Nanobody design against transcription elongation factor GreA

The target was GreA from Propionibacteriaceae, a bacterial transcription elongation factor, and the sequence used may represent one domain of it. The site lay mainly on strands and loops, where aromatic and aliphatic side chains sat among acidic residues and an arginine.

Target sequence: MVEQETVWLTRDAFEKLSNELDHLKTHGRPEVAAKIAAAREEGDLSENGGYHAARDEQGQMEGRIAQLEQMLRTAQVGDAPADPNEVCVGTLVTIAYFDDEDDTETFLLGSREMLALDEEIETHVFSPQSPLGGAVLGAAKGDKVSYKAPNGRNIEVTILDVAPFEG

Starting nanobody: QVQLVESGGGLVQPGGSLRLSCVDSRSTPTILFGNWYRQAPGKERELVAALFLGRETNYADSVKGRFTISRDNAKNTVYLQMRDLKPEDTAVYYCNLEPAGGERYAPWGQGTQVTVSS

The predicted pose of the binder on its target:
């Protein structure tokens, strides 16, 4: 059973998604409704390819609207820090475990929704609520932080790099 | 979901060797902890070997000096090299991997049978 996780967004991502939702409601809905109405004026609806295409478009759009409404209702929004080198929601973080060059990892702090839902993108994502994500939040390049693994062991990481995610 | 696949078991004579492999069938981040357990008929599952990154290895007294645990992060794989096998080593061997991030992804796999007999 998969539990639904909190969606973590930057302020900019939240605003972009909110703008998309508003655009779909104010322009998308009337536009697709007009396509449906125009297709109805062409006669027999059961064989009208334009009518069926417009209804499919409407269905896809309403599905997106519902997805956006749910996501934005429950999202947690992170504020951008004053220091651009500080780890926050929306950054790519590179770490080394115990300063070991052979044990490094790069990940996005936030939620997968910030990747535009492209399943071919292989960037690992950790939420600010995860032990690792919470430990690196607010750290800067060169800092050392630690967290507890599920087995109780203390895991030390060094921040090697912090960069904005270009998604 | 993460699914661990153990392999490399088989029938071997006393004194023989086997190399077990444990791979995550899906992409995972860095392996922080790798563990091998075994369960003989009628007994509880027991820890045999453990590793923590490239820093530590630990072994049950009964296998120390004969078994070696290692990992290959590039292949998302943990190995158990078993040498000088004894009938007492007969069991189903299971692995458990803990990836980075502090989350658990590793439900038990089906295991791999090791049988040591003449």
């Amino acid at each position: 059973m998969v539990e639904q996780e909190t969606v973590w967004l930057t302020r900019d991502a939240f605003e972009k998604l909110s703008n998309e939702l508003d655009h779909l409601k104010t322009h998308g809905r009337p536009e697709v409704a007009a396509k449906i109405a125009a297709a109805r004026e062409e006669g027999d609806l059961s064989e009208n390819g334009g009518y069926h295409a417009a209804r499919d478009e409407q269905g896809q759009m309403e599905g997106r609207i519902a997805q956006l409404e749910q996501m934005l209702r429950t999202a947690q929004v992170g504020d951008a820090p004053a220091d651009p080198n500080e780890v926050c929601v929306g950054t790519l973080v590179t770490i080394a475990y115990f300063d070991d060059e052979d044990d490094t990892e790069t990940f996005l702090l936030g939620s997968r929704e910030m990747l535009a839902l492209d399943e071919e993108i292989e960037t690992h994502v950790f939420s600010p609520q995860s032990p690792l994500g919470g430990a690196v939040l607010g750290a800067a390049k060169g800092d050392k932080v630690s967290y507890k693994a599920p087995n109780g062991r203390n895991i030390e990481v060094t921040i090697l790099d912090v960069a904005p995610f270009e998604g | 979901q993460v699914q661990l696949v153990e392999s490399g078991g088989g029938l071997v004579q006393p004194g023989g060797s086997l190399r077990l492999s444990c791979v995550d069938s899906r992409s995972t981040p860095t392996i922080l902890f790798g563990n091998w357990y075994r369960q003989a008929p009628g007994k509880e599952r027991e820890l045999v070997a453990a590793l923590f990154l490239g820093r530590e290895t630990n072994y049950a007294d009964s296998v120390k000096g004969r078994f070696t645990i290692s990992r290959d992060n590039a292949k998302n794989t943990v190995y158990l090299q078993m040498r000088d096998l004894k009938p007492e080593d007969t069991a189903v061997y299971y692995c458990n991997l803990e990836p980075a991030g502090g989350e658990r992804y590793a439900p038990w796999g089906q295991g791999t049978q090791v049988t040591v007999s003449s």

All structures and binding outcomes here were computed, and none was measured. Residues are numbered sequentially along each chain, not by an antibody scheme. Each step made substitutions in the current lead, the best binder up to that point.

1. L53T+N58L+G101L changed CDR2 and CDR3 of the starting nanobody. L53 rested against target F98 and D103, N58 had no steady partner, and G101 grazed a patch including target F126, L132 and Y147. Carrying these substitutions, the modelled complex appeared far less stable, and they were dropped. No reliable pose emerged. Lost packing at 53 or crowding at 101 could have been responsible.

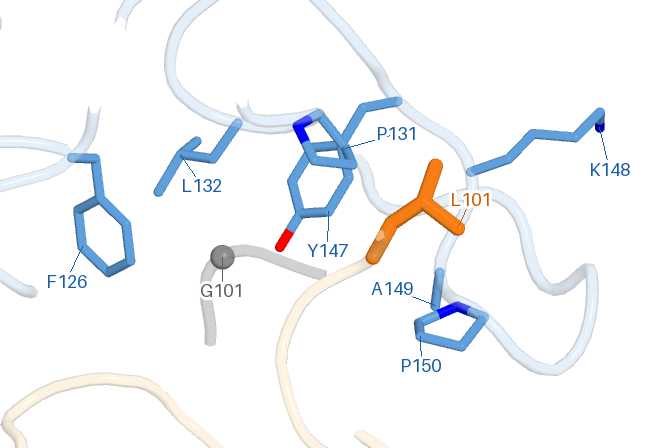
G101L, with the variant laid onto the earlier pose near target F126, L132 and Y147 (old side chain gray, new one orange, target residues blue). Each close-up shows one of several predicted models, with close polar atoms joined by dashes; the description keeps to bonds found in a majority of the models.

2. T28K+G54R+Y105F altered all three CDRs. T28 brushed target H124, G54 brushed target D103, and Y105 made no lasting contact. In our computational screen, the set was predicted to strengthen binding, and it became the current lead. R54 formed a salt bridge with target D100 and lay against D102 and D103. Backbone hydrogen bonds linked binder K28 to target H124 and binder T30 to target E105, while F105 stayed unengaged. Arginine plausibly suited the acidic loop, though its effect was not isolated.

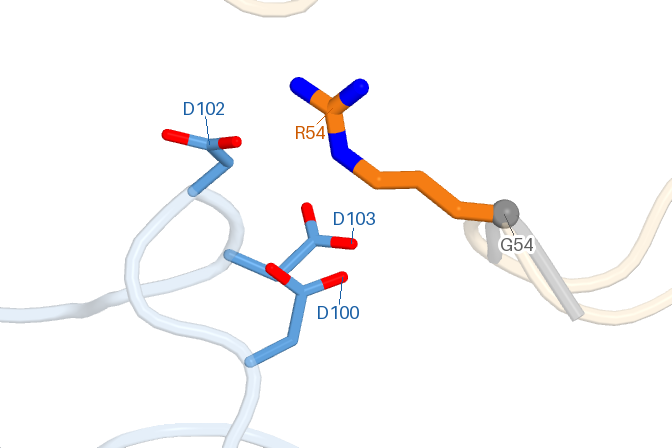
G54R with target D100, D102 and D103.

3. K28T+G102W reverted the CDR1 lysine that hydrogen-bonded to target H124 and enlarged a CDR3 glycine that skimmed target P131 and P150. Once both were in the sequence, predicted affinity was lower, and neither was kept. T28 only grazed H124, and W102 hardly reached target F126. The binder also lost the T30 hydrogen bond to target E105 and the R54 salt bridge, which may explain the decline.

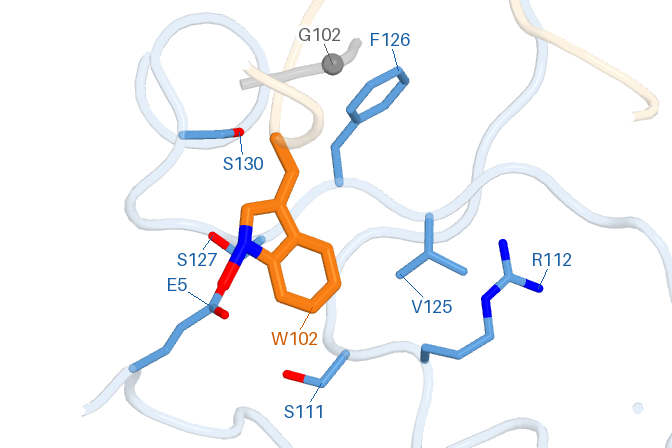
G102W, with the old binder laid onto the new pose near target V125, F126 and S130.

4. L32Y+R55Y+G101L replaced a contact in each CDR. L32 lay against target Y97 and I155, R55 against target F98, and the G101 backbone hydrogen-bonded to target Y147. The modelled complex appeared much less stable than the current lead, which stayed in place. The variant could not be positioned with confidence, so crowding at 32 or 101 was only a possible cause.

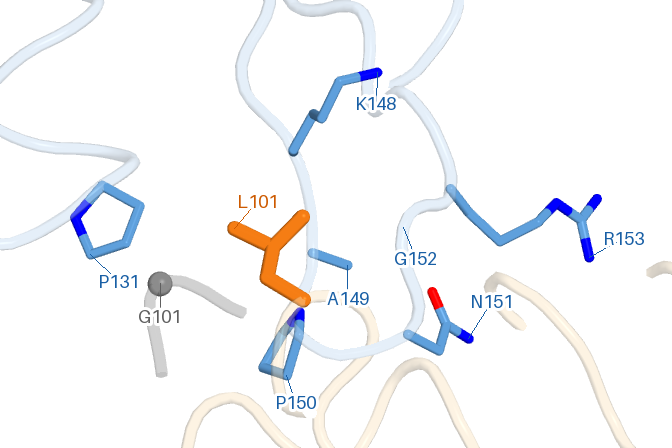
G101L, with the variant laid onto the earlier pose near target P131, A149 and P150.

5. G101D+F105W changed two CDR3 residues, the glycine bonded to target Y147 and a phenylalanine with no steady contact. The pair was predicted to weaken binding and was discarded. D101 met target F126 and made a backbone hydrogen bond with L132. However, binder P29 left target H124, binder T30 left target Y97, and the R54 salt bridge broke. Fitting a charge beside a hydrophobic patch may have displaced the other loops.

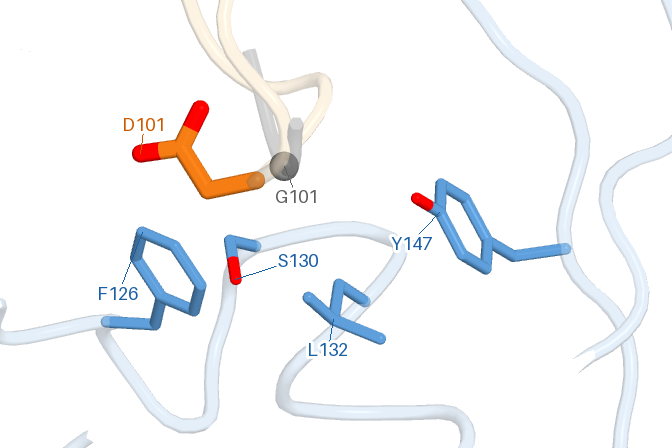
G101D with target F126, S130, L132 and Y147.

6. E98F replaced a CDR3 glutamate that leaned on target P150. With it in the sequence, expected affinity was about the same, and the current lead was retained. The new ring covered target A149 as well as P150, but binder L32 lost target I155, and binder E103 came near the like-charged target E5. These changes may have cancelled out.

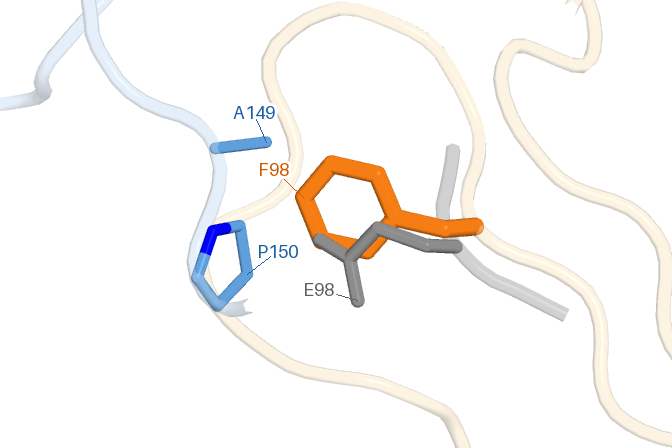
E98F with target A149 and P150.

7. L32I reshaped the CDR1 side chain lying against target Y97 and I155. Carrying it, the modelled complex appeared more stable, and this variant became the current lead. I32 retained only Y97, and binder K28 lost its hydrogen bond to target H124, so the contacts did not explain the gain. The β-branched side chain may have favored a useful loop conformation.

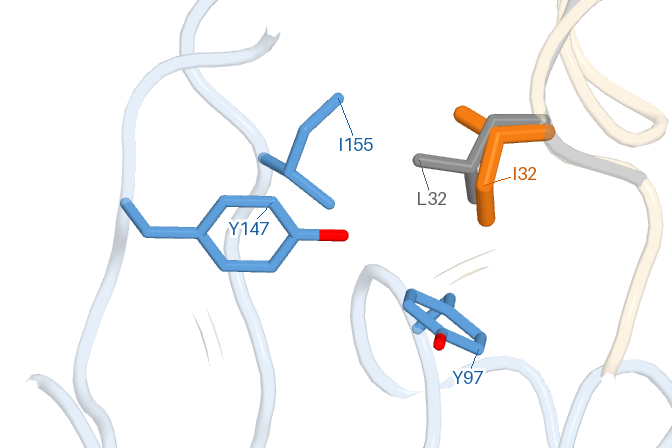
L32I with target Y97, Y147 and I155.

8. R55K+E56Q+G102D altered CDR2 and CDR3. R55 rested on target F98, E56 formed a salt bridge with target R153, and G102 lightly touched target P131, Y147 and P150. The screen predicted much weaker binding, and the set was dropped. There was no dependable pose to inspect. Neutral glutamine cannot form a salt bridge, which offered one possible reason.

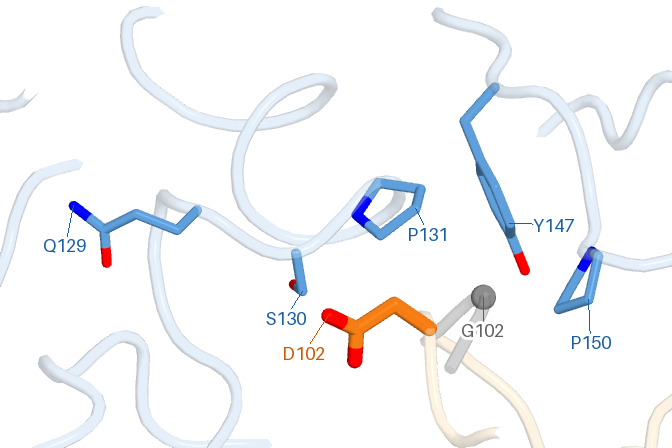
G102D with target P131, Y147 and P150.

9. F33I removed a CDR1 ring nestled against target A149, N151, R153 and I155. Once it was in the sequence, predicted affinity fell, so phenylalanine stayed. I33 made only a glancing contact with N151, suggesting that the smaller, branched side chain could not span this surface.

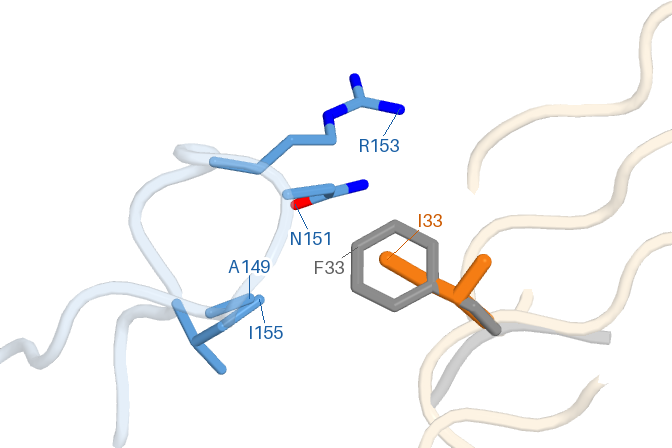
F33I with target A149, N151, R153 and I155.

10. R26N+F33A+G101A changed that same ring, a CDR1 arginine without steady contacts, and the glycine whose backbone now paired with that of target L132. The computed complex appeared less stable than the current lead and was set aside. A33 had no steady contact, nor did N26, while A101 kept the backbone bond and reached target F126. Neighboring contacts shifted both ways: binder I32 gained target I155, for example, while binder P29 lost target H124. Losing the ring probably contributed, in line with step 9.

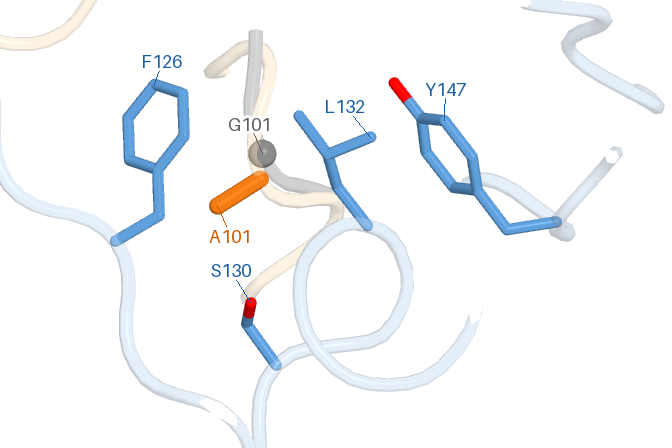
G101A with target F126, S130, L132 and Y147.

11. R104G+A106G removed two CDR3 side chains. R104 had only brushed target P150, and A106 had no regular partner. The pair was predicted to strengthen binding and was carried forward. Neither glycine added a contact. Binder I32 gained target I155, while binder T30, R54 and E98 lost contacts with target T104, D102 and P150, respectively. The contacts gave no clear explanation, although a more flexible CDR3 may have settled with less strain.

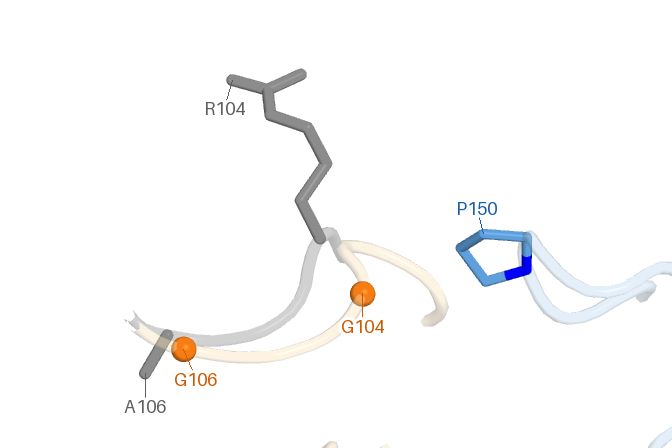
R104G+A106G with target P150.

12. F33L put leucine in place of the ring, which now lay against target A149, N151 and R153. With this substitution, expected affinity was far lower, and it was rejected. L33 scarcely reached N151, even though the three contacts lost in step 11 returned. Hydrophobicity alone seemed insufficient here, and the broad, flat ring probably mattered.

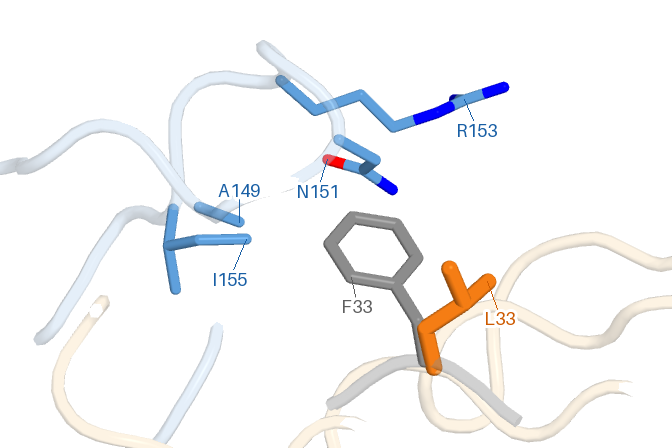
F33L with target A149, N151, R153 and I155.

13. F52E+R55Q+G102F changed CDR2 and CDR3. F52 sat against target F98, R153 and I155, R55 also touched F98, and G102 skimmed target P131, Y147 and P150. Carrying these, the modelled complex appeared far less stable, and the current lead stood. No trustworthy pose resulted. A carboxylate would probably fit poorly on the largely nonpolar surface under F52, but the other substitutions could also have contributed.

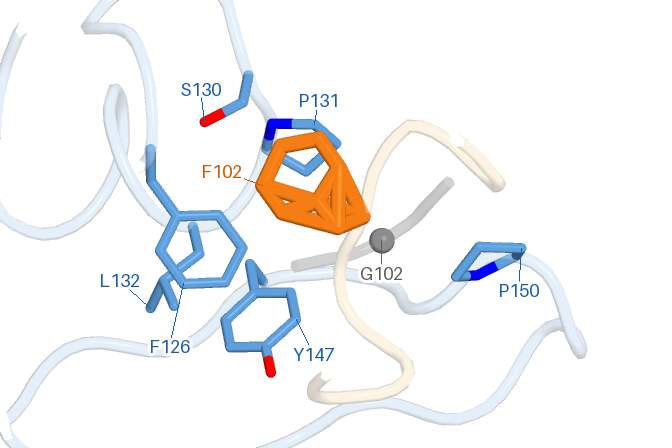
G102F with target F126, P131, Y147 and P150.

14. T30N+F52L+G102L revisited positions 52 and 102, with the contacts just described, and changed CDR1 T30, which touched target Y97 and hydrogen-bonded to E105. In the screen, the set was predicted to weaken binding greatly and was not kept. The binder's placement was uncertain. Altered hydrogen bonding at 30, the missing ring at 52 and bulk at 102 were all candidate causes.

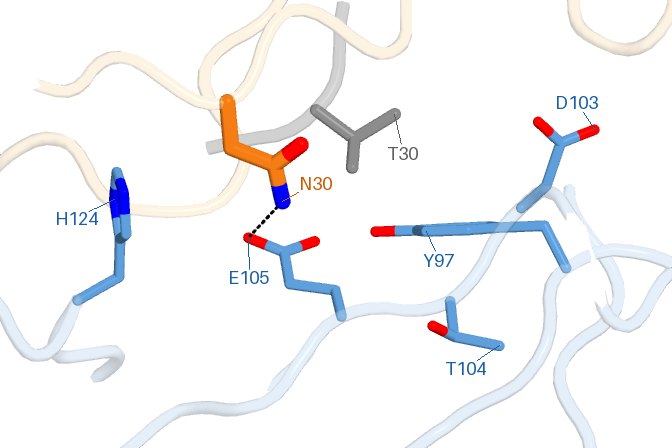
T30N with target Y97, T104 and E105.

15. K28Y+P29Q+R55W altered CDR1 and CDR2. K28 no longer had a steady contact, P29 lay against target H124 and F126, and R55 rested on target F98. Once these were in the sequence, predicted affinity dropped sharply, and the current lead was kept. Without a reliable pose the cause stayed open, though losing proline may have loosened CDR1.

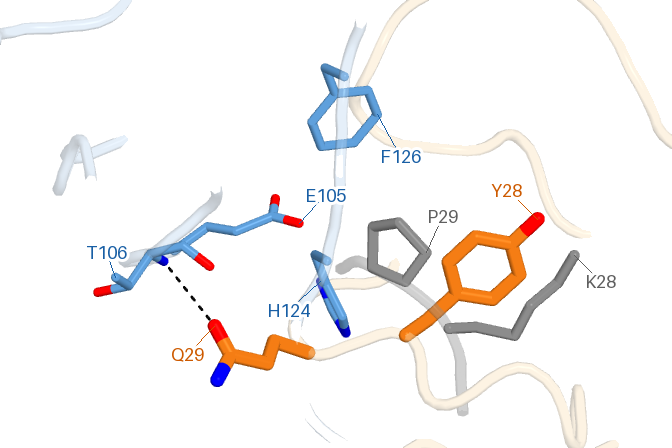
K28Y+P29Q with target E105, T106, H124 and F126.

16. P29G removed the same proline from its place against target H124 and F126. The modelled complex appeared less stable than the current lead, so proline stayed. G29 only grazed target E105 and H124. Binder K28, T30 and R54 picked up contacts, but binder I32 lost target I155, and binder G101 lost its hydrogen bond to target Y147. Proline likely supplied both packing and loop rigidity.

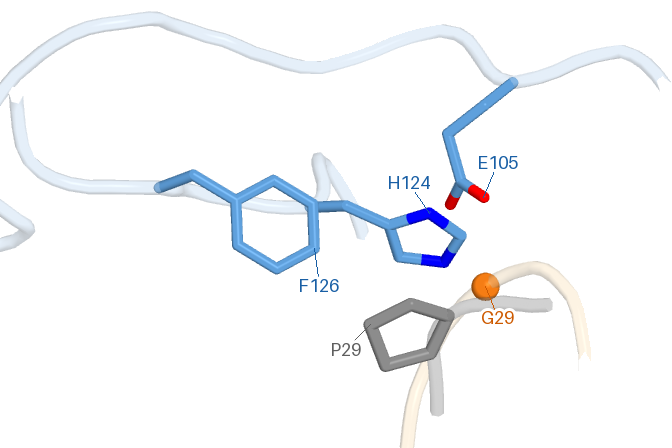
P29G with target E105, H124 and F126.

The best design came from step 11 and carried T28K+L32I+G54R+R104G+Y105F+A106G. It was predicted to bind far better than the starting nanobody, with moderate confidence in the modelled interface.

Final nanobody: QVQLVESGGGLVQPGGSLRLSCVDSRSKPTIIFGNWYRQAPGKERELVAALFLRRETNYADSVKGRFTISRDNAKNTVYLQMRDLKPEDTAVYYCNLEPAGGEGFGPWGQGTQVTVSS

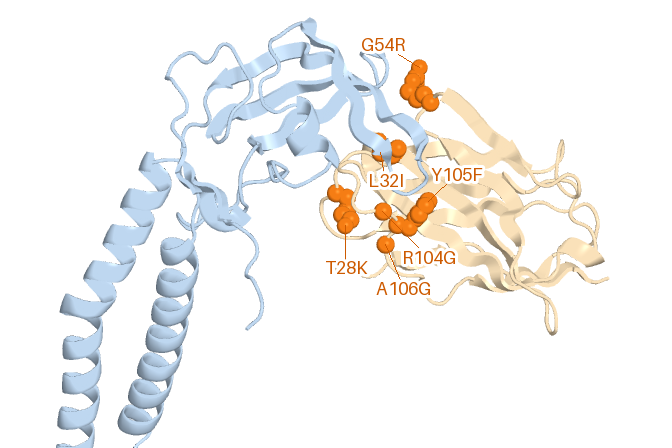
The whole final complex, with the target pale blue, the binder pale orange and side chains that differ from the start as orange spheres.

The predictions favored a binder that covered the target's nonpolar patches with CDR1 and CDR2. Single substitutions gave the clearest evidence: phenylalanine at 33 against target A149, N151 and R153, proline at 29 against target H124 and F126, and isoleucine at 32 against target Y97 and I155. Binder F52, L53 and R55 covered target F98. Around them, the favored design matched polar groups, with binder R54 on target D100, binder R71 and N73 on target D103, binder E56 on target R153, and binder T30 on target E105. In CDR3 it had glycines at 104 and 106, and the G101 backbone bonded to target L132 and Y147.

The predictions argued against aliphatic residues at binder position 33 and glycine at 29. Every variant that enlarged G101 or G102, or replaced F52 or R55, also fared worse, but those substitutions always came with others, so the case for avoiding each was less certain.